Scientist: The target is the arginine repressor from the Enterobacter cloacae complex: MNPQLRPAPDAARTVSEMVVSVEHNSEFILIHTVAGYGRAVARILDYHQLPEILGVVAGSSIVWVAPRVVKRTALVHKQINYFTQNALIFTKNRLH

The starting binder is a nanobody: QVQLVESGGGLVQAGGSLRLSCAASGSTFSAYVAGWYRQAPGKQRELVATILSNGVTRYADSVKGRFTISRDNAKNTVYLQMNSLKPEDTAVYYCRHMGSRGRRLLDYWGQGTQVTVSS

Predicted structure:
């Protein structure tokens, strides 16, 4: 199977379209999202089960990411930036 | 204008136990992330334990297996159960609550409570 071939879902978008910024404070990574997309971004992070992430909590426009190892927070910040550039968000087509 | 009020510190013999409490008051602020930090004289403040609002926890290696962080979301209170205490645990313990209101980050610290472990 060609890894560059991807089926085009009906409303696929990259996570980066929903992300305003990705910051860190030496202990946590903070993802600021477009309003209403915080929990969606958090679910996609959880789905990918990134091993350096201990846990994720979200509100409507912010996602808090706890690194497993605090001393690696800057590394995890870079991994999340890469993730947000490459991960897809699927939106359902509304019929009604 | 959230106040964090720590309690439960004191003097204890090595091998003993203490339970710290940290209650948030003044608003309906619910922290996404809460934790305990400590600072011994002449040393930098260090993380002891973290708890997320979904119950996930993280511990410093030096306290893992001896300390347990927990929270009661209904009371806006975070606890640190400290067992098998050692003289090296002697420090001022600070609680910290972090969250957001819209796009504004909220980051509150308590005043600290002294824990002294005698040998």

Where do they meet?

Colleague: Mainly on the target's strands, where F28, L54, V57 and W64 form a hydrophobic surface, with acidic E27 on a neighbouring loop. Numbering is sequential along each chain, not an antibody scheme. All structures and effects here are computed predictions, judged at the interface, rather than measurements.

Scientist: The first candidate is S53->T/N54->D/R58->S/L105->E. What happens?

Colleague: Binder N54 and R58 hydrogen-bond to the target's backbone, S53 grazes target V57, and L105 rests on target L30 and W64. The candidate is less likely to bind, by the model, and has no reliable pose. Shortening R58 or placing charge against hydrophobic residues could be responsible.

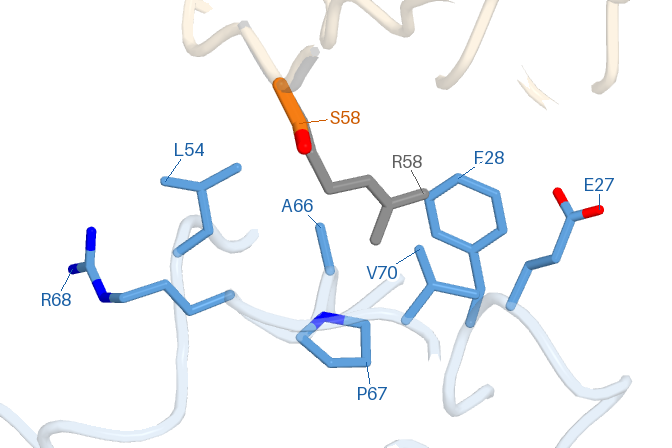
R58->S is overlaid on the earlier pose near target F28, L54 and P67, with the old side chain gray, the new orange and the target blue. Here and below, any dashes link polar atoms that lie close in one sampled model; some don't hold up in repeat predictions, and the text doesn't count them.

Scientist: Back on the starting design, what about Y32->F/L52->A/T57->S/G99->I?

Colleague: Binder Y32 lies against target V57 and W64, and L52 covers target G55, V57 and A66; the other two make marginal contact. These mutations are predicted to weaken binding. No clear pose emerges, though alanine may leave a gap where leucine sat.

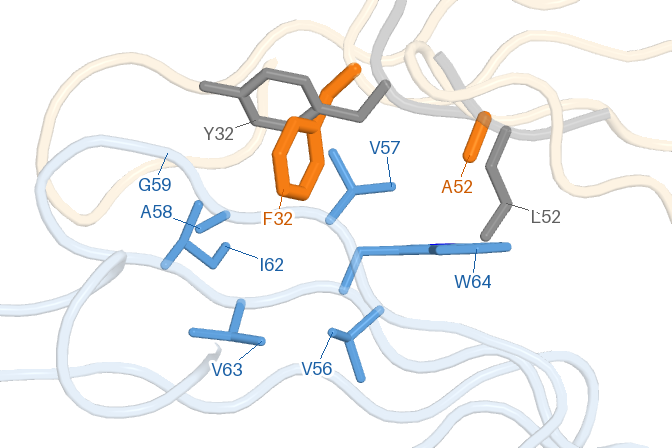
Y32->F/L52->A is shown beside target V57, A58 and W64.

Scientist: And Y32->H alone?

Colleague: This replaces the same CDR1 tyrosine on target V57 and W64. It is predicted to boost binding greatly and becomes the running best. Histidine keeps the W64 contact and hydrogen-bonds to the backbone of target A58. The smaller ring probably brings a polar nitrogen within reach of the strand.

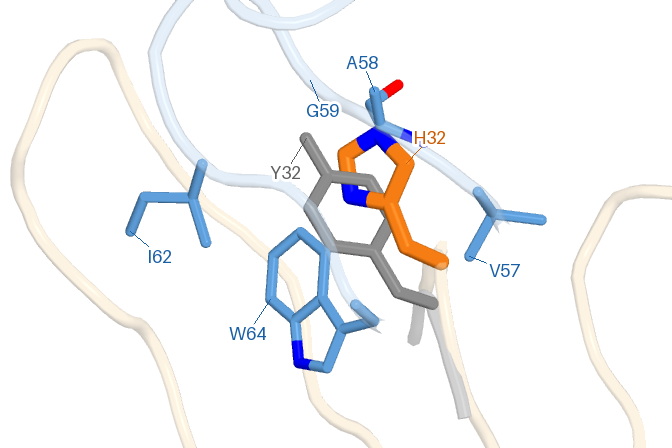
Y32->H is shown with target V57, A58 and W64.

Scientist: From there, what does H32->T/L52->I do?

Colleague: It changes that histidine and the leucine over target G55, V57 and A66. The candidate comes out far behind in the prediction, without a dependable pose. Threonine may fall short of A58, or isoleucine's branch may crowd the strand.

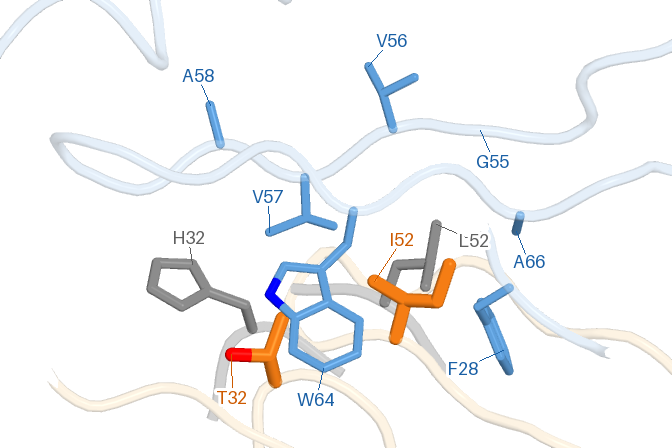
H32->T/L52->I appears against target G55, V57, A58 and W64.

Scientist: How about G99->L/R103->K in CDR3?

Colleague: Binder G99 only brushes target W64, and R103 skims target H32, A35, S61 and I62. Predicted binding is about unchanged, so neither is kept. Both replacements stay peripheral, which probably explains it.

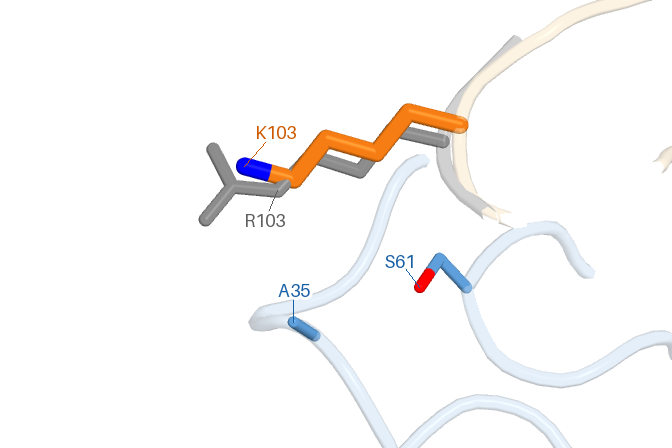
R103->K is drawn near target A35 and S61.

Scientist: And V56->I/G99->R?

Colleague: Binder V56 leans on target L54, while G99 hardly reaches W64. The candidate comes out level in the prediction, and the running best stands. Isoleucine keeps the L54 contact, apparently doing valine's job, and arginine adds little contact.

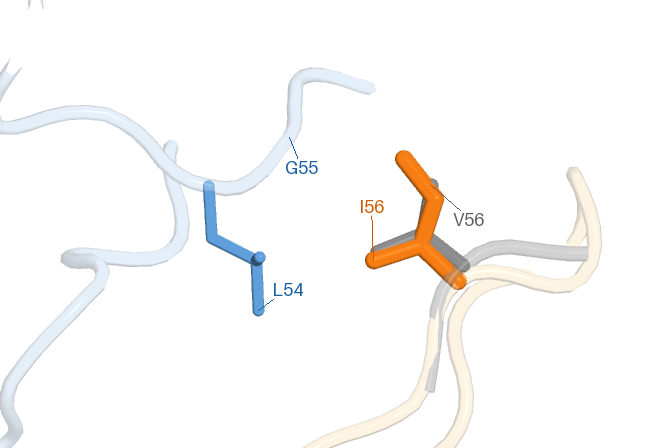
V56->I is shown beside target L54 and G55.

Scientist: What about G102->A?

Colleague: This binder glycine lightly touches target S60, S61 and I62. The mutation is predicted to diminish binding sharply. Alanine still grazes S61, so the contacts hardly explain the loss. Perhaps CDR3 needs a backbone shape that glycine adopts more easily.

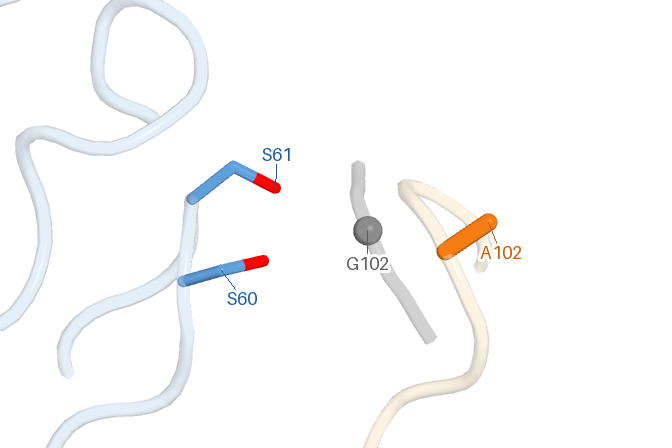
G102->A appears next to target S60 and S61.

Scientist: What comes of V33->I/S53->A/V56->T/R58->S?

Colleague: Binder V33 sits on target F28 and W64, S53 grazes target V57, and V56 meets target L54. Binder R58 bonds to the backbone of target E27 and P67. The candidate is far less likely to bind, by the model, with no settled pose. Losing arginine's reach is one possible cause among several.

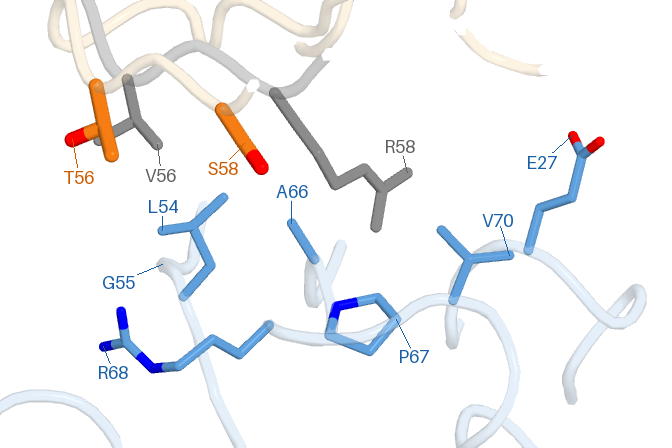
V56->T/R58->S is shown with target E27, L54, P67 and V70.

Scientist: And V33->I/S100->H/G102->Y/R103->V?

Colleague: Besides V33 on target F28 and W64, this alters binder S100 against target I62 and two lightly touching CDR3 residues. It is predicted to weaken binding greatly. The pose is uncertain; added bulk or the loss of G102 might be to blame.

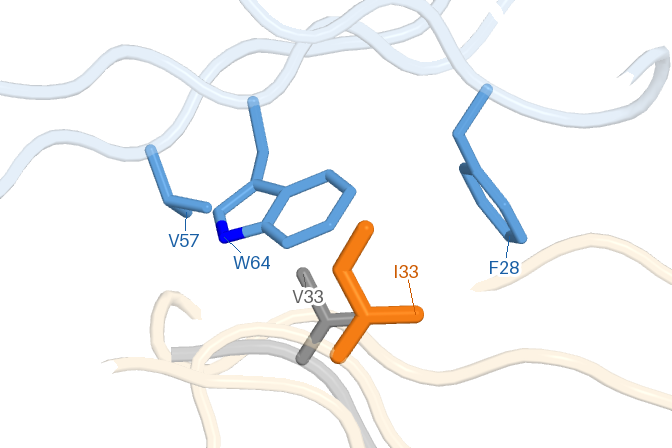
V33->I is drawn with target F28, V57 and W64.

Scientist: How does L52->Y/G99->S fare?

Colleague: The leucine covers target G55, V57 and A66, and the glycine skims W64. This candidate comes out far behind in the prediction. Tyrosine reaches W64 but leaves G55, while binder V33 and T50 lose target F28. The rigid ring plausibly pushes its neighbours away.

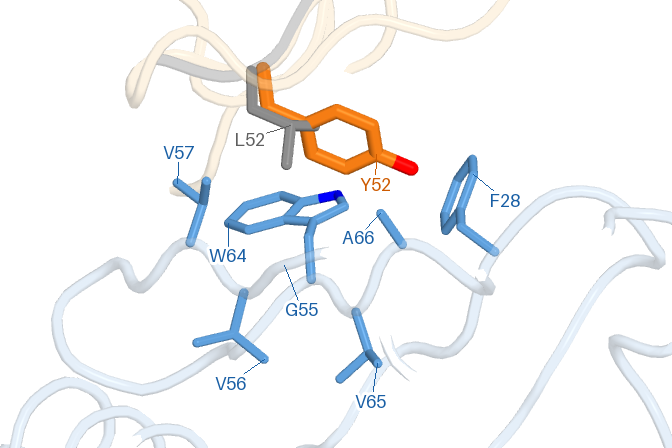
L52->Y appears among target F28, G55, V57, W64 and A66.

Scientist: And L52->M/T57->A?

Colleague: The same leucine changes, along with a binder threonine that grazes target L54. The pair is predicted to strengthen binding and joins H32 in the running best. Methionine keeps leucine's contacts and adds target V56 and W64, while alanine remains marginal. A flexible hydrophobic chain probably follows the strands better, though neither mutation is tested alone.

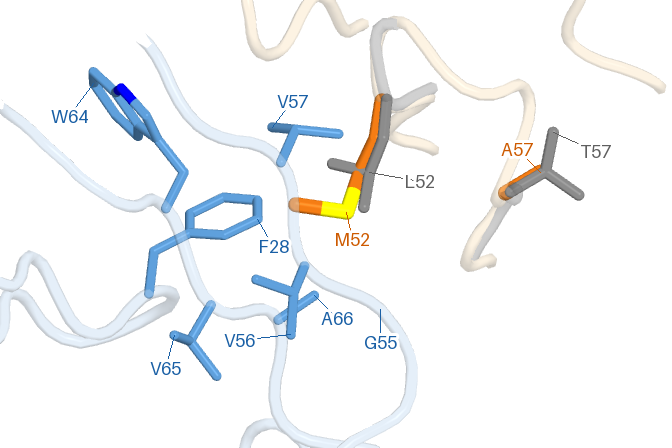
L52->M/T57->A is shown with target G55, V56, V57, W64 and A66.

Scientist: On that design, what does L105->V do?

Colleague: Binder L105 touches the target's L30, H32, I62 and W64. Predicted binding stays about the same, so leucine remains. Valine loses only target H32, suggesting that contact is dispensable.

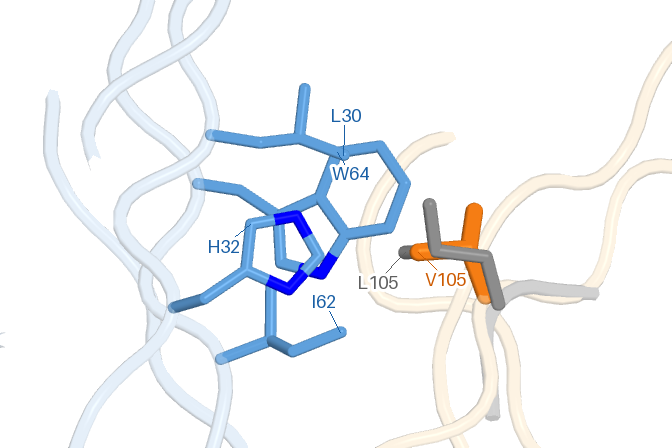
L105->V is drawn against target L30, H32, I62 and W64.

Scientist: What about V33->F/R96->T/G99->W/S100->G?

Colleague: Binder V33 meets target F28 and W64, and S100 meets I62; R96 and G99 just brush target E27 and W64, respectively. The candidate is much less likely to bind, by the model, and cannot be placed reliably. The large rings may crowd W64, or the lost positive charge may matter.

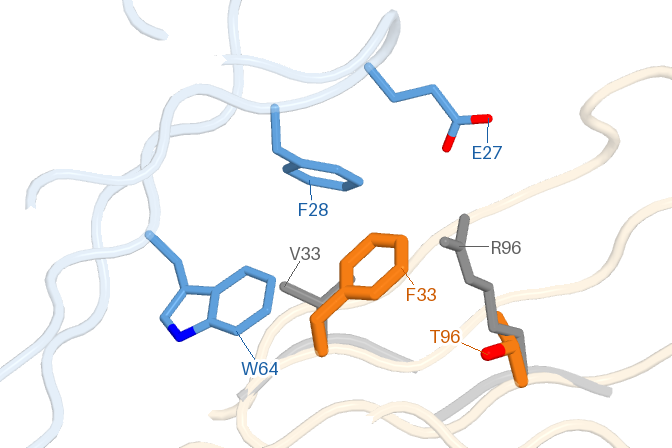
V33->F/R96->T is overlaid on the earlier pose beside target E27, F28 and W64.

Scientist: And M98->F?

Colleague: Binder M98 lies against target F28 and W64. The mutation is predicted to diminish binding greatly. Phenylalanine retains only W64, and other binder residues lose target G55, G59 and I62. In this setting, the stiffer side chain seems to disturb the wider fit.

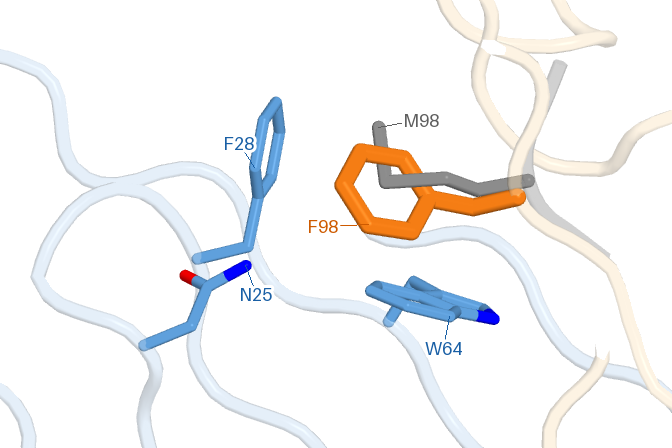
M98->F appears with target N25, F28 and W64.

Scientist: What does R96->W do?

Colleague: Binder R96 only grazes target E27 here, although they form a salt bridge in the starting design. The candidate comes out far behind in the prediction, with no trustworthy pose. Tryptophan may be too bulky, and it cannot complement the glutamate's charge.

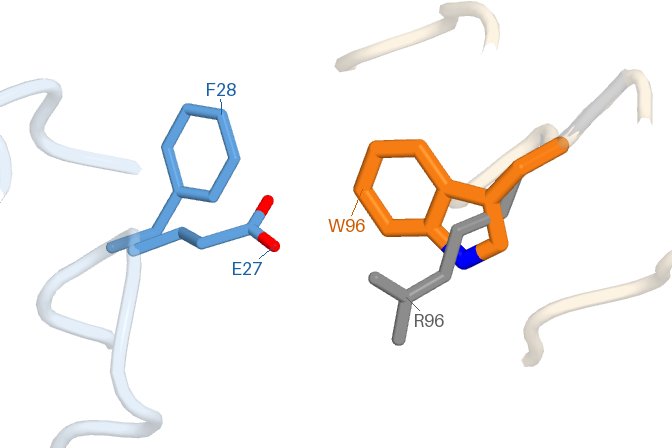
R96->W is overlaid on the earlier pose near target E27 and F28.

Scientist: And F29->L/R58->W/M98->F/G99->Q?

Colleague: Binder F29 has no consistent target contact. R58 bonds to the backbone of target E27 and P67 and rests on target F28, L54 and V70. M98 meets F28 and W64, and G99 skims W64. Together the mutations are predicted to boost binding, giving a new running best. Tryptophan covers L54 and V70 and bonds to the backbone of target R68, while binder L47 gains target E27. F98 again touches only W64. Since M98->F alone fares badly, its companions presumably compensate, perhaps through W58, but none is isolated.

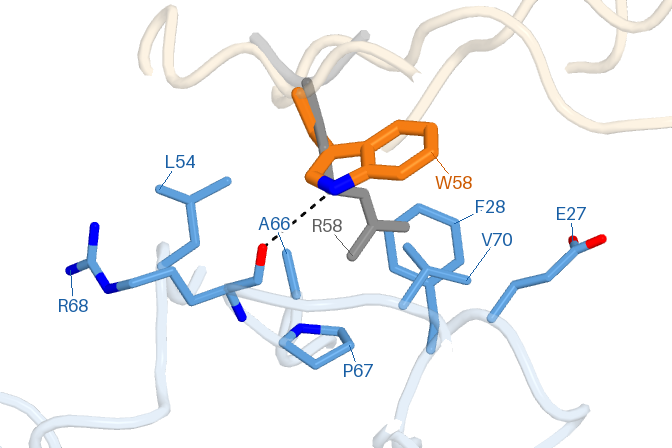
R58->W is shown with target L54, P67, R68 and V70.

Scientist: Which design is best overall?

Colleague: That one, which is far more likely to bind than the start, by the model. It carries F29->L/Y32->H/L52->M/T57->A/R58->W/M98->F/G99->Q: QVQLVESGGGLVQAGGSLRLSCAASGSTLSAHVAGWYRQAPGKQRELVATIMSNGVAWYADSVKGRFTISRDNAKNTVYLQMNSLKPEDTAVYYCRHFQSRGRRLLDYWGQGTQVTVSS

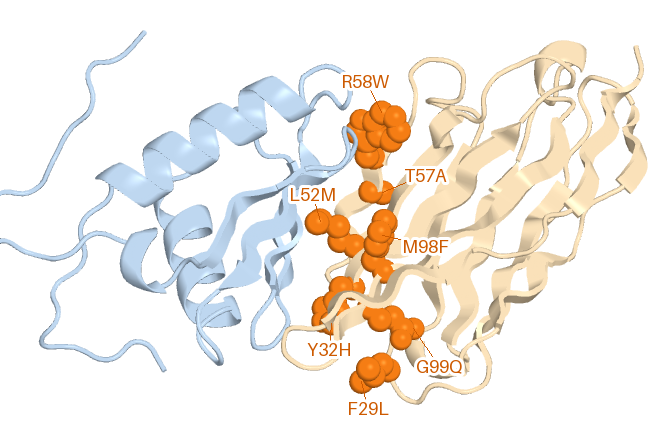
The final complex shows the target in pale blue and the binder in pale orange, with side chains that differ from the start as orange spheres.

Scientist: So what does this target want from a binder?

Colleague: The predictions favor closely fitted hydrophobic cover for its strands, with hydrogen bonds to its backbone. Target W64 is central, surrounded by binder H32, V33, M52, F98, S100 and L105, while binder V33 and T50 cover target F28. At binder position 32, histidine is favored over tyrosine, although in the final design it rests on target G59 and W64 without the A58 bond.

In CDR2, the favored combination has flexible methionine at 52, hydrogen-bonding asparagine at 54, valine or isoleucine at 56, and a large side chain at 58 that both packs and reaches backbone. Target E27 takes a hydrogen bond from binder Y37 and a salt bridge from R96.

Binder positions 99 and 103 tolerate some change, and 105 accepts valine. The predictions argue against replacing G102, putting tryptophan at 96 or introducing F98 alone. Candidates with a larger residue at 33, tyrosine at 52 or serine at 58 also fall behind, though always alongside other mutations.